The target is the ribosomal processing cysteine protease Prp.

Target sequence: MIQATFSYQGDLITSIEVVGHADSGPYGYDIVCSAVTALVFATVNSMEALLAYQPIIDQADPDEGGYFYATLEQEALDDKQVQLLFNHLKQGLESIEEQYGEFIQVNNRA

Starting minibinder sequence: SIEEKLEAIEELEEIADEALEELGEDDVEDRKLAELARELLEEMREDPNNSPAKAYMVEGILAMLAMKHSKDAAEVMERVFKYGFRYLILNQ

Predicted complex (target, then binder):
């Protein structure tokens, strides 16, 4: 199961942490995990590609299982376009969780 | 409208076709992801009012493939999110 956790400062998303199980799950697990991972990476990298902003990223060796963490610097925290991308990601992961909840859980942490 | 949702799906299908044409024989895993995006888009056509999860999955796949393989990655990613948002807003 993928664990996706959004952290907040007030109403503003500050970070996304994604922890995956690199497990040969049953039919459909690898597909949903791949799509979720693609959405997370694409959204975070869109900040550089579209907004010219690179968040601070920490990720584990790909061979040791899935760990990805991206956090905003204080100066970018209340940028409306950055928050739009993070909120779009949150809505996307929650929609996937609603339909594929055996493969992903979305958590929110204040 | 349903017609606008179908137009958004059609545009995303064109992006998926472009992604497949840019992949080489060495891109086995990414080809599988591009084909998954095509399958999700077909399912979205069959149920255009109840596919928000599939639309987000397609967005992620196509944006990632553009980032990895396209010379015009930012332009393609903008197209992906434009038509993904268009579909998702109409689905509300």
């Amino acid at each position: 199961m993928i664990q996706a956790t959004f952290s907040y400062q007030g109403d503003l998303i500050t970070s996304i942490e994604v922890v995956g199980h690199a497990d040969s799950g049953p039919y459909g697990y690898d597909i949903v995990c791949s799509a979720v991972t693609a959405l997370v990476f694409a959204t975070v990298n869109s900040m550089e590609a579209l907004l010219a902003y690179q968040p601070i990223i920490d990720q584990a060796d790909p061979d040791e299982g899935g760990y990805f963490y991206a956090t905003l610097e204080q100066e970018a925290l209340d940028d409306k376009q950055v928050q739009l991308l993070f909120n779009h990601l949150k809505q996307g992961l929650e929609s996937i969780e609603e339909q594929y909840g055996e493969f992903i859980q979305v958590n929110n942490r204040a | 409208s349903i017609e606008e949702k179908l137009e958004a799906i059609e545009e995303l299908e064109e992006i998926a076709d472009e992604a497949l044409e840019e992949l080489g024989e060495d891109d086995v895993e990414d080809r599988k992801l591009a084909e998954l995006a095509r399958e999700l888009l077909e399912e979205m056509r069959e149920d255009p009012n109840n596919s928000p999860a599939k639309a987000y999955m397609v967005e992620g796949i196509l944006a990632m493939l553009a980032m990895k393989h396209s010379k015009d990655a930012a332009e393609v990613m903008e197209r992906v999110f434009k038509y993904g948002f268009r579909y998702l807003i109409l689905n509300q």

Every structure and outcome here is a computed prediction, and none has been measured in an experiment.

## Variant 1: E59D

The binder's Glu59, in helix 3, forms a hydrogen bond with the target's His88. What happens when E59D keeps the charge but shortens the side chain by one carbon?

Result: The variant is predicted to bind more weakly than the starting design, which remains the parent, the design on which each change is made. No reliable pose emerges. Aspartate may place its charge poorly, and it is also less suited to a helix.

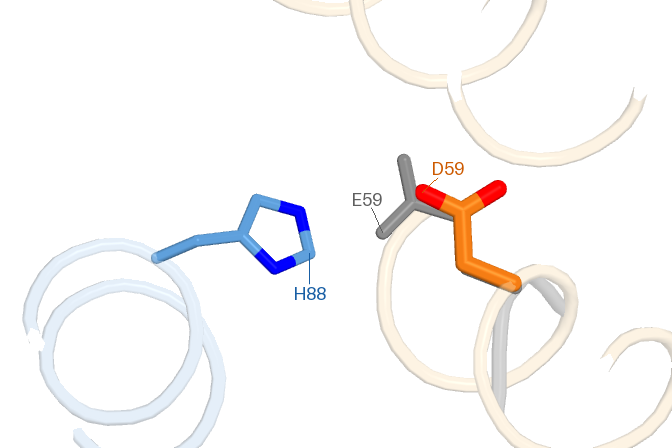
E59D beside the target's His88, with the old side chain in gray, the new one in orange and the target in blue. Only one of the repeated predictions is pictured each time, with dashes for its possible hydrogen bonds; some don't hold up in repeat predictions, and the text doesn't count them.

## Variant 2: E59Y

Suppose the same glutamate becomes aromatic. How does E59Y compare with the hydrogen bond from Glu59 to the target's His88?

Result: The modelled interface deteriorates sharply, and the binder cannot be placed with confidence. One possibility is that this site has too little room for a large, rigid ring.

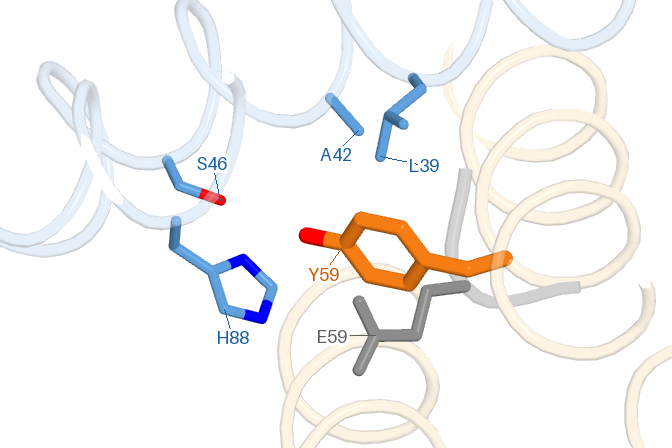
E59Y among the target's Leu39, Ala42, Ser46 and His88.

## Variant 3: M57L

Met57, also in binder helix 3, rests against the target's Ala35, Ile96 and Tyr100. Does it matter if M57L exchanges one hydrophobic side chain for another?

Result: The change is predicted to be deleterious. There is no trustworthy pose to inspect, but flexible, unbranched methionine may fit between these residues in a way leucine cannot.

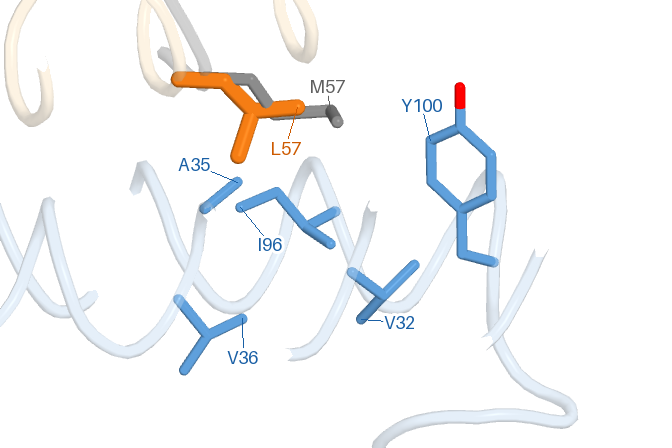
M57L with the target's Val32, Ala35, Val36, Ile96 and Tyr100.

## Variant 4: Y56Q

Next door on the binder, Tyr56 lies along a target helix, touching His88, Gln91, Gly92 and Ser95. What follows when Y56Q replaces its ring with a flexible amide side chain?

Result: Binding is predicted to be much weaker, and the binder's position becomes uncertain. A glycine leaves an open patch on a helix, and the broad tyrosine ring probably covers the one at target Gly92 better than polar glutamine can.

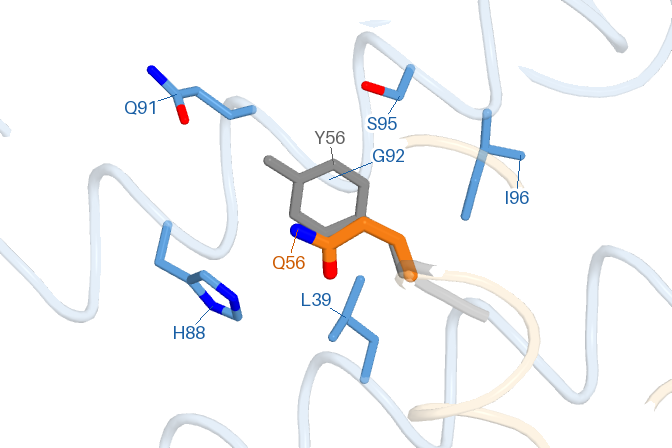
Y56Q facing the target's His88, Gln91, Gly92 and Ser95.

## Variant 5: M67Y

Farther along helix 3, the binder's Met67 contacts the target's Asn45. What does M67Y do by putting a ring and a hydroxyl here?

Result: The modelled interface improves greatly, and this variant becomes the parent. Tyr67 keeps the contact with target Asn45 and extends to Ala49, while the binder's Ala53 gains a backbone hydrogen bond to target Ser95. The ring likely covers more of this partly polar surface than methionine does.

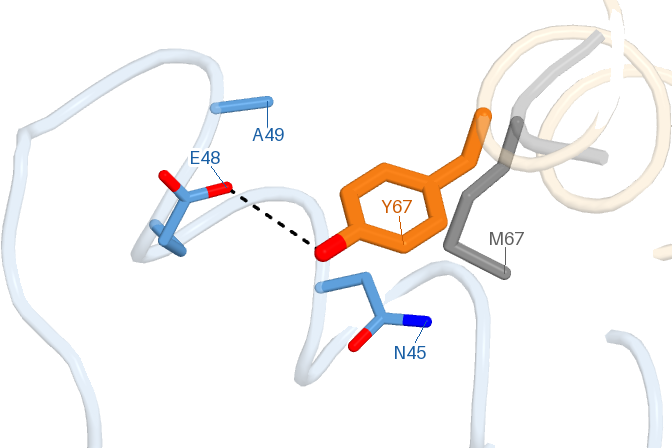
M67Y next to the target's Asn45, Glu48 and Ala49.

## Variant 6: A53N/Y56H

Besides bonding to Ser95, the binder's Ala53 touches the target's Ile96, Gln99 and Tyr100, a helical turn from where Tyr56 covers target Gly92. How does A53N/Y56H fare, with both positions more polar?

Result: The pair is predicted to destabilize the complex severely, and it yields no dependable pose. Burying polar groups here may be costly, though the effects of the two changes cannot be separated.

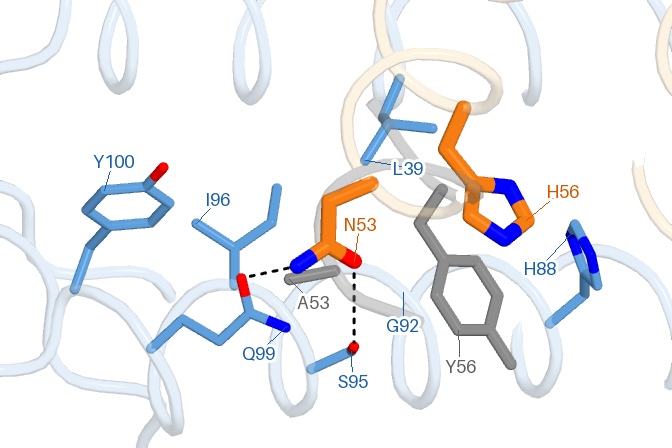
A53N/Y56H with target residues including His88, Gly92, Ser95, Ile96 and Gln99.

## Variant 7: F81Y

In binder helix 4, Phe81 leans on the target's His88. Does the single hydroxyl added by F81Y make a difference?

Result: The variant is predicted to bind more tightly, so F81Y joins M67Y in the parent. Tyr81 forms hydrogen bonds with the target's Ala42 backbone and with Ser46, and it packs against Ser46 and Leu50. The hydroxyl appears to anchor the ring to this target helix.

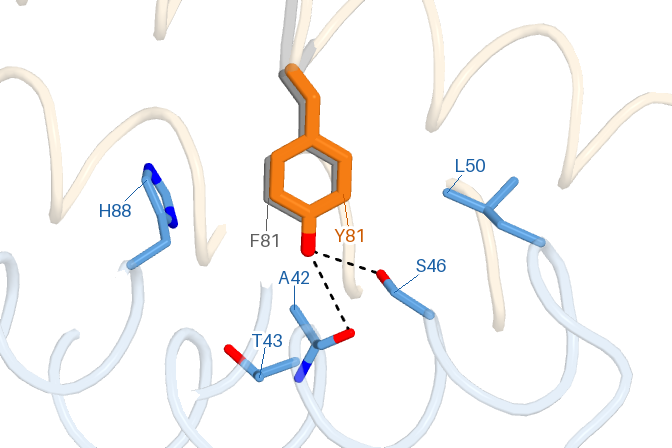
F81Y among the target's Ala42, Thr43, Ser46, Leu50 and His88.

## Variant 8: Y56N/Y81W

The binder now has Tyr56 over the target's Gly92 patch and Tyr81 bonded to target Ala42 and Ser46. What if Y56N/Y81W shrinks the first and enlarges the second?

Result: The modelled interface deteriorates badly. Asn56 touches target Gly92 and bonds to Ser95 but does not reach His88 or Gln91, and the binder's Ala53 loses its own bond to Ser95. Trp81 lies against target Leu85 and His88 without either of tyrosine's hydrogen bonds. Both changes could contribute.

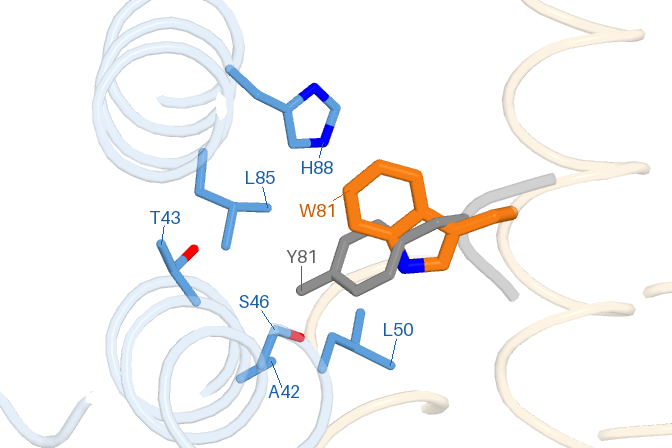
Y81W with the target's Ala42, Ser46, Leu50, Leu85 and His88.

## Variant 9: A53H/E59S

The binder's Ala53 sits against target Ile96, Gln99 and Tyr100, and its Glu59 bonds to and packs against target His88. Where does A53H/E59S leave the design?

Result: The pair is predicted to be neutral and is not kept. His53 retains the backbone bond to target Ser95 and touches Ser95, Ile96 and Gln99, while Ser59 makes no lasting contact. Elsewhere, binder Tyr56 bonds to target Gln91 and Met77 reaches target Asn45, but Met57 leaves target Tyr100. Either the bond to His88 is dispensable, or the gains offset its loss.

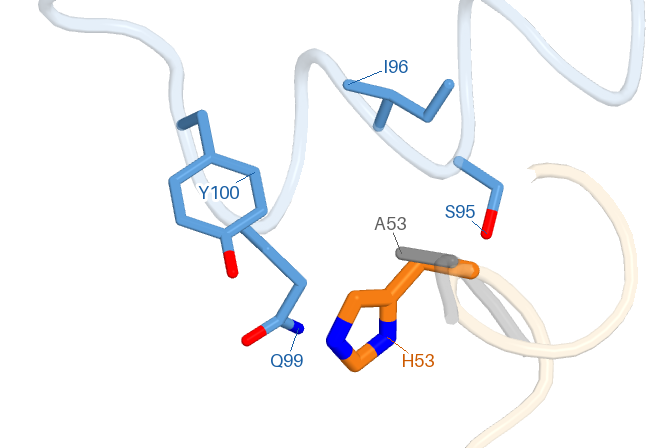
A53H beside the target's Ser95, Ile96, Gln99 and Tyr100.

## Variant 10: L36I

Leu36, in binder helix 2, touches the target's Ile31. Is this contact sensitive to L36I, which moves the side chain's branch point?

Result: Predicted binding is essentially unchanged, and the parent keeps leucine. Ile36 meets the same target residue, suggesting that either hydrophobic shape serves.

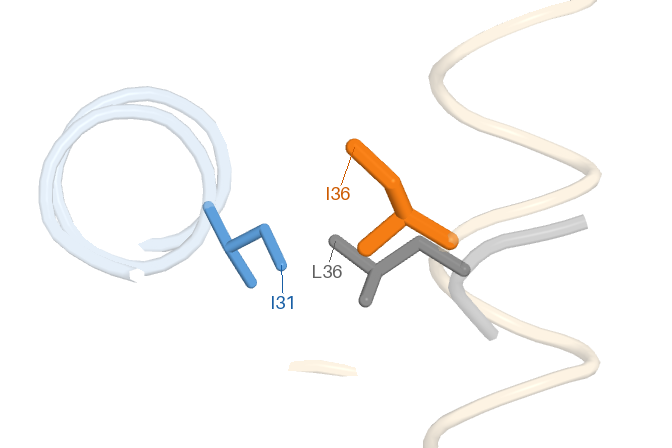
L36I against the target's Ile31.

## Variant 11: Y56A

Consider again the binder's Tyr56, spread across target His88, Gln91, Gly92 and Ser95. What happens when Y56A leaves only a methyl group?

Result: The variant is predicted to bind more weakly. Ala56 touches target Gly92 and Ile96, and other contacts shift. Binder Met57 gains target Ile31 and Tyr67 gains target Ala42 and a bond to Ser46, whereas Ala53 loses target Ser95 and Ile96 and Met77 loses target Ser46. The rearrangement apparently cannot replace the surface the ring covers.

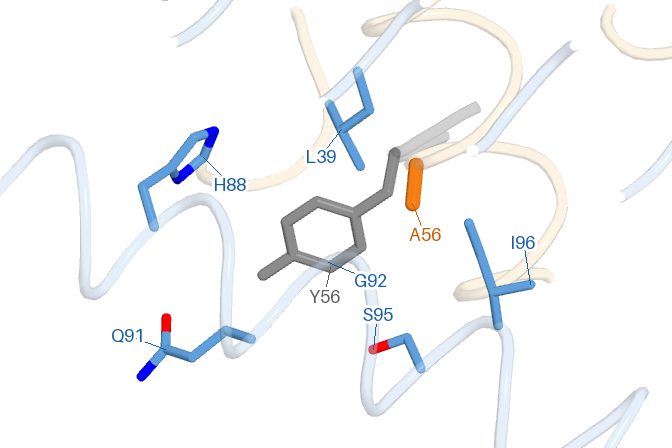
Y56A opposite the target's His88, Gln91, Gly92, Ser95 and Ile96.

## Variant 12: K54P

Lys54, early in binder helix 3, only grazes the target's Gln99 and Tyr100. How does the design respond to a proline here, in K54P?

Result: The modelled interface holds about level, and the change is not carried forward. Pro54 brushes target Gln99, to which binder Ser51 now forms a hydrogen bond. The bonds from Ala53 to target Ser95 and from Tyr81 to the target's Ala42 backbone disappear. Proline is often tolerated in a helix's first turn, which may apply here.

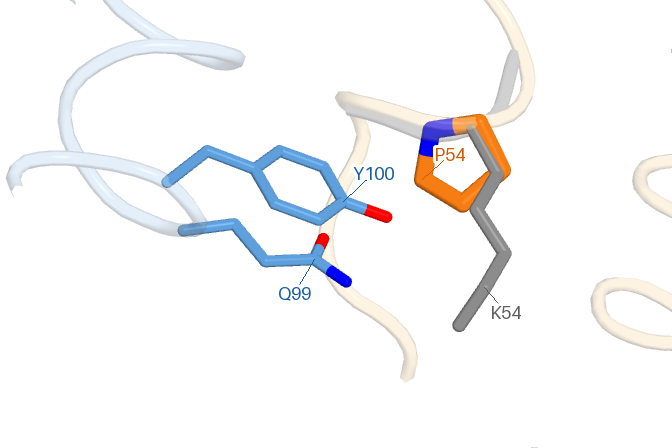
K54P near the target's Gln99 and Tyr100.

## Variant 13: Y81L

The binder's Tyr81 combines hydrogen bonds to target Ala42 and Ser46 with packing against Ser46 and Leu50. What comes of Y81L, which offers a smaller, purely hydrophobic side chain?

Result: The change is predicted to destabilize the complex. Leu81 makes only glancing contact with target Ser46, Leu50 and His88, although binder Met77 picks up target Asn45. Taken with the phenylalanine comparison, this suggests that the site favors both tyrosine's reach and its hydroxyl.

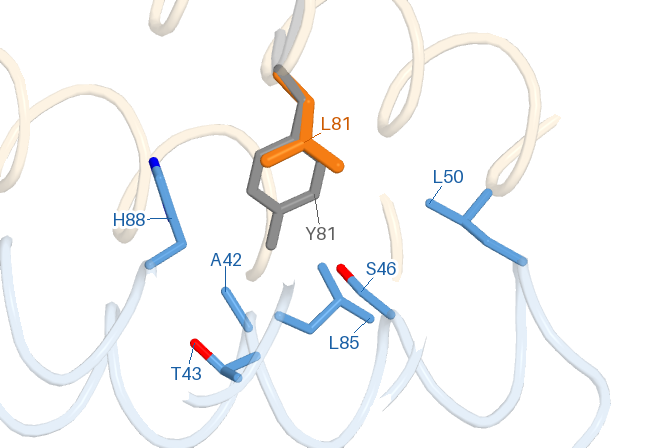
Y81L with the target's Ala42, Ser46, Leu50 and His88.

## Variant 14: A8I/E39M

Neither Ala8 in binder helix 1 nor Glu39 in helix 2 is in steady contact with the target. What should we expect when A8I/E39M makes both more hydrophobic?

Result: The pair is predicted to be beneficial, and both changes enter the parent. Ile8 still has no stable target contact, and Met39 just skims target Ile31. Binder Phe85 gains target Leu84, while Ala53 loses its backbone bond to target Ser95. These contacts do not readily explain the gain, and neither change can be credited alone.

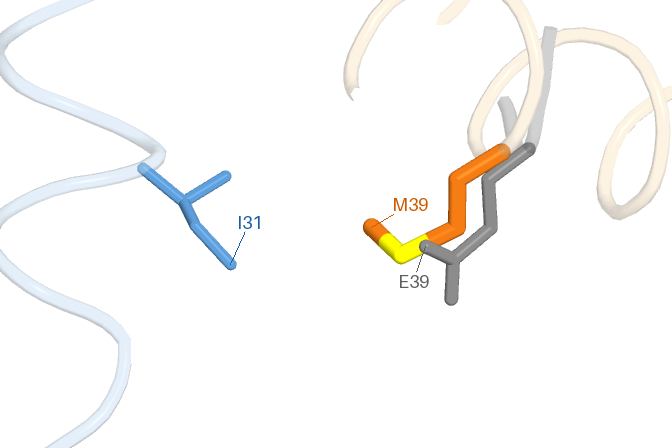
E39M near the target's Ile31.

## Variant 15: Y56I/A74D

Ala74, in binder helix 4, lightly touches the target's Ala49 and Leu50, while Tyr56 still covers the patch around target Gly92. How does Y56I/A74D perform, with a branched side chain for the ring and a charge for the methyl?

Result: The variant is predicted to bind far more weakly. Ile56 contacts target Leu39 and Gly92, and Asp74 presses on target Leu50. Binder Tyr81 loses Leu50 but bonds to the target's Thr43 backbone, and Ala53 gains target Tyr100. The missing ring, a charge beside leucine, or both could be responsible.

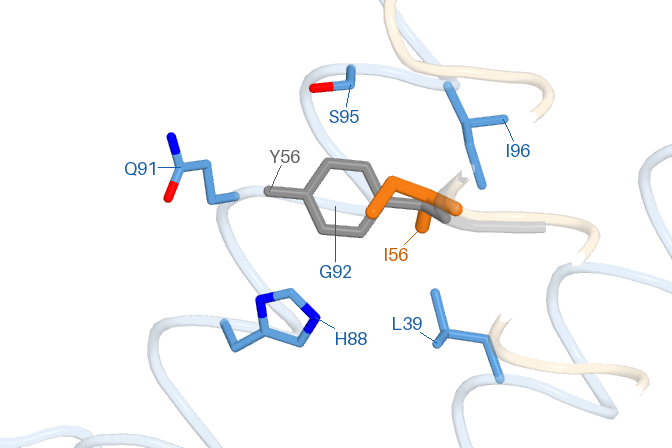
Y56I with the target's Leu39, His88, Gln91, Gly92 and Ser95.

## Variant 16: A53I/Y67Q

In the current parent, Ala53 touches the target's Ile96 and Gln99, while Tyr67 lies on target Asn45 and Ala49 and bonds to Glu48. What does A53I/Y67Q do to these two ends of helix 3?

Result: The combination is predicted to be strongly deleterious, with no convincing bound arrangement. Removing the ring at 67 is a plausible cause, given the gain from M67Y, but isoleucine at 53 may also fit poorly.

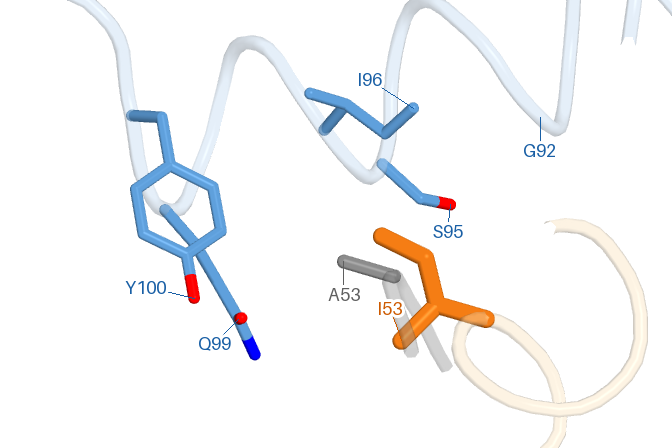
A53I among the target's Gly92, Ser95, Ile96, Gln99 and Tyr100.

## Variant 17: E59R

The binder's Glu59 still packs against the target's His88 and bonds to it. What if E59R lengthens the side chain and reverses its charge?

Result: The modelled interface deteriorates markedly. Arg59 scarcely reaches target Leu39 and His88, and binder Phe85 loses target Leu84, though Ala53 gains target Tyr100 and Tyr81 bonds to target Ser46. Since serine is tolerated here alongside A53H, arginine's bulk or charge may matter more than the missing hydrogen bond.

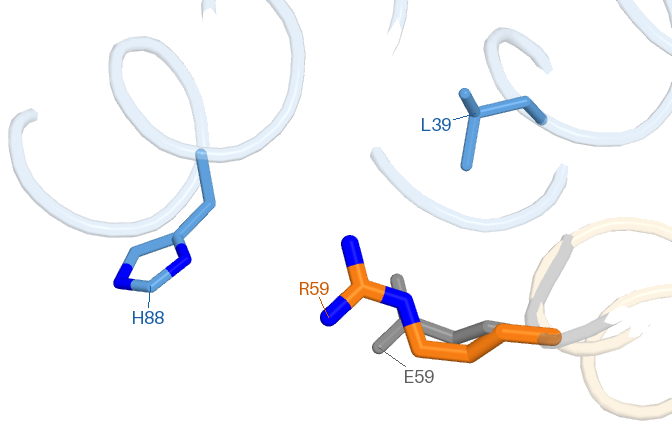
E59R beside the target's Leu39 and His88.

## Variant 18: A53V

So far the binder's Ala53, which contacts target Ile96 and Gln99, has changed only as part of a pair. What does A53V do by itself?

Result: Weaker binding is predicted, even though Val53 touches more of the target: Ser95, Ile96, Gln99 and Tyr100. The contacts do not account for this, and size alone seems unlikely to, as histidine is tolerated alongside E59S. Valine branches right next to the backbone, which may suit this helical position poorly.

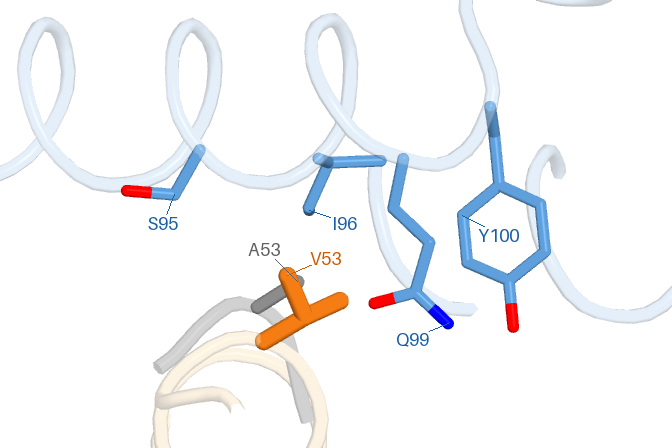
A53V against the target's Ser95, Ile96, Gln99 and Tyr100.

## Variant 19: G60L

Gly60, in the middle of binder helix 3, makes faint contact with the target's Ala38, Leu39 and Ala42. What happens when G60L gives it a hydrophobic side chain?

Result: The change is predicted to destabilize the complex greatly, and glycine stays. Leu60 packs against target Leu39 and Ala42, and binder Tyr81 trades its bond to the Ala42 backbone for one to target Ser46. Binder Ala53 also gains target Ser95, and Tyr56 bonds to target Gln91. Leucine may act as a wedge where glycine lets the helices approach closely.

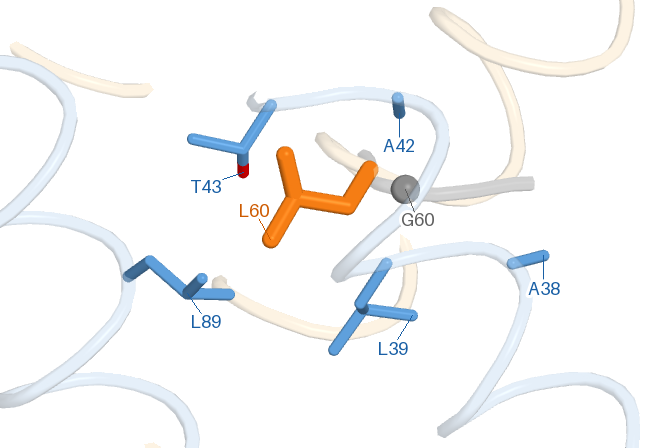
G60L among the target's Ala38, Leu39, Ala42, Thr43 and Leu89.

## What does Prp want from a binder?

The best design is variant 14, which carries A8I/E39M/M67Y/F81Y. It is predicted to bind far more tightly than the starting design, and its interface is modelled with confidence.

Final sequence: SIEEKLEIIEELEEIADEALEELGEDDVEDRKLAELARMLLEEMREDPNNSPAKAYMVEGILAMLAYKHSKDAAEVMERVYKYGFRYLILNQ

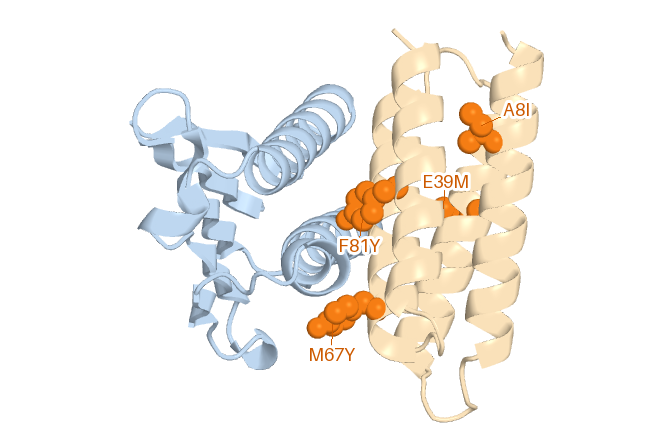
The final complex, with the target in pale blue, the binder in pale orange and the side chains changed by A8I/E39M/M67Y/F81Y as orange spheres.

The predictions favor an interface carried by binder helices 3 and 4, with tyrosines laid against the target's helices. Tyr56 covers the patch around target Gly92, and every variant that replaces it fares worse. Tyr67 spans target Asn45 and Ala49 and bonds to Glu48. Tyr81 bonds to the target's Ala42 backbone while touching Ser46, Leu50 and His88.

Around these rings, the predictions favor flexible methionine at binder position 57, against target Ala35, Ile96 and Tyr100, and they prefer alanine to valine at 53 and glycine to leucine at 60. Glutamate suits position 59, opposite target His88, although its hydrogen bond may not be essential. Position 36 accepts leucine or isoleucine, and the binder's Ile8 and Met39 are supported only as a pair.

The changes to avoid, by the same predictions, are removing these tyrosines, crowding position 60, branching close to the backbone at 53, and putting aspartate, tyrosine or arginine at 59.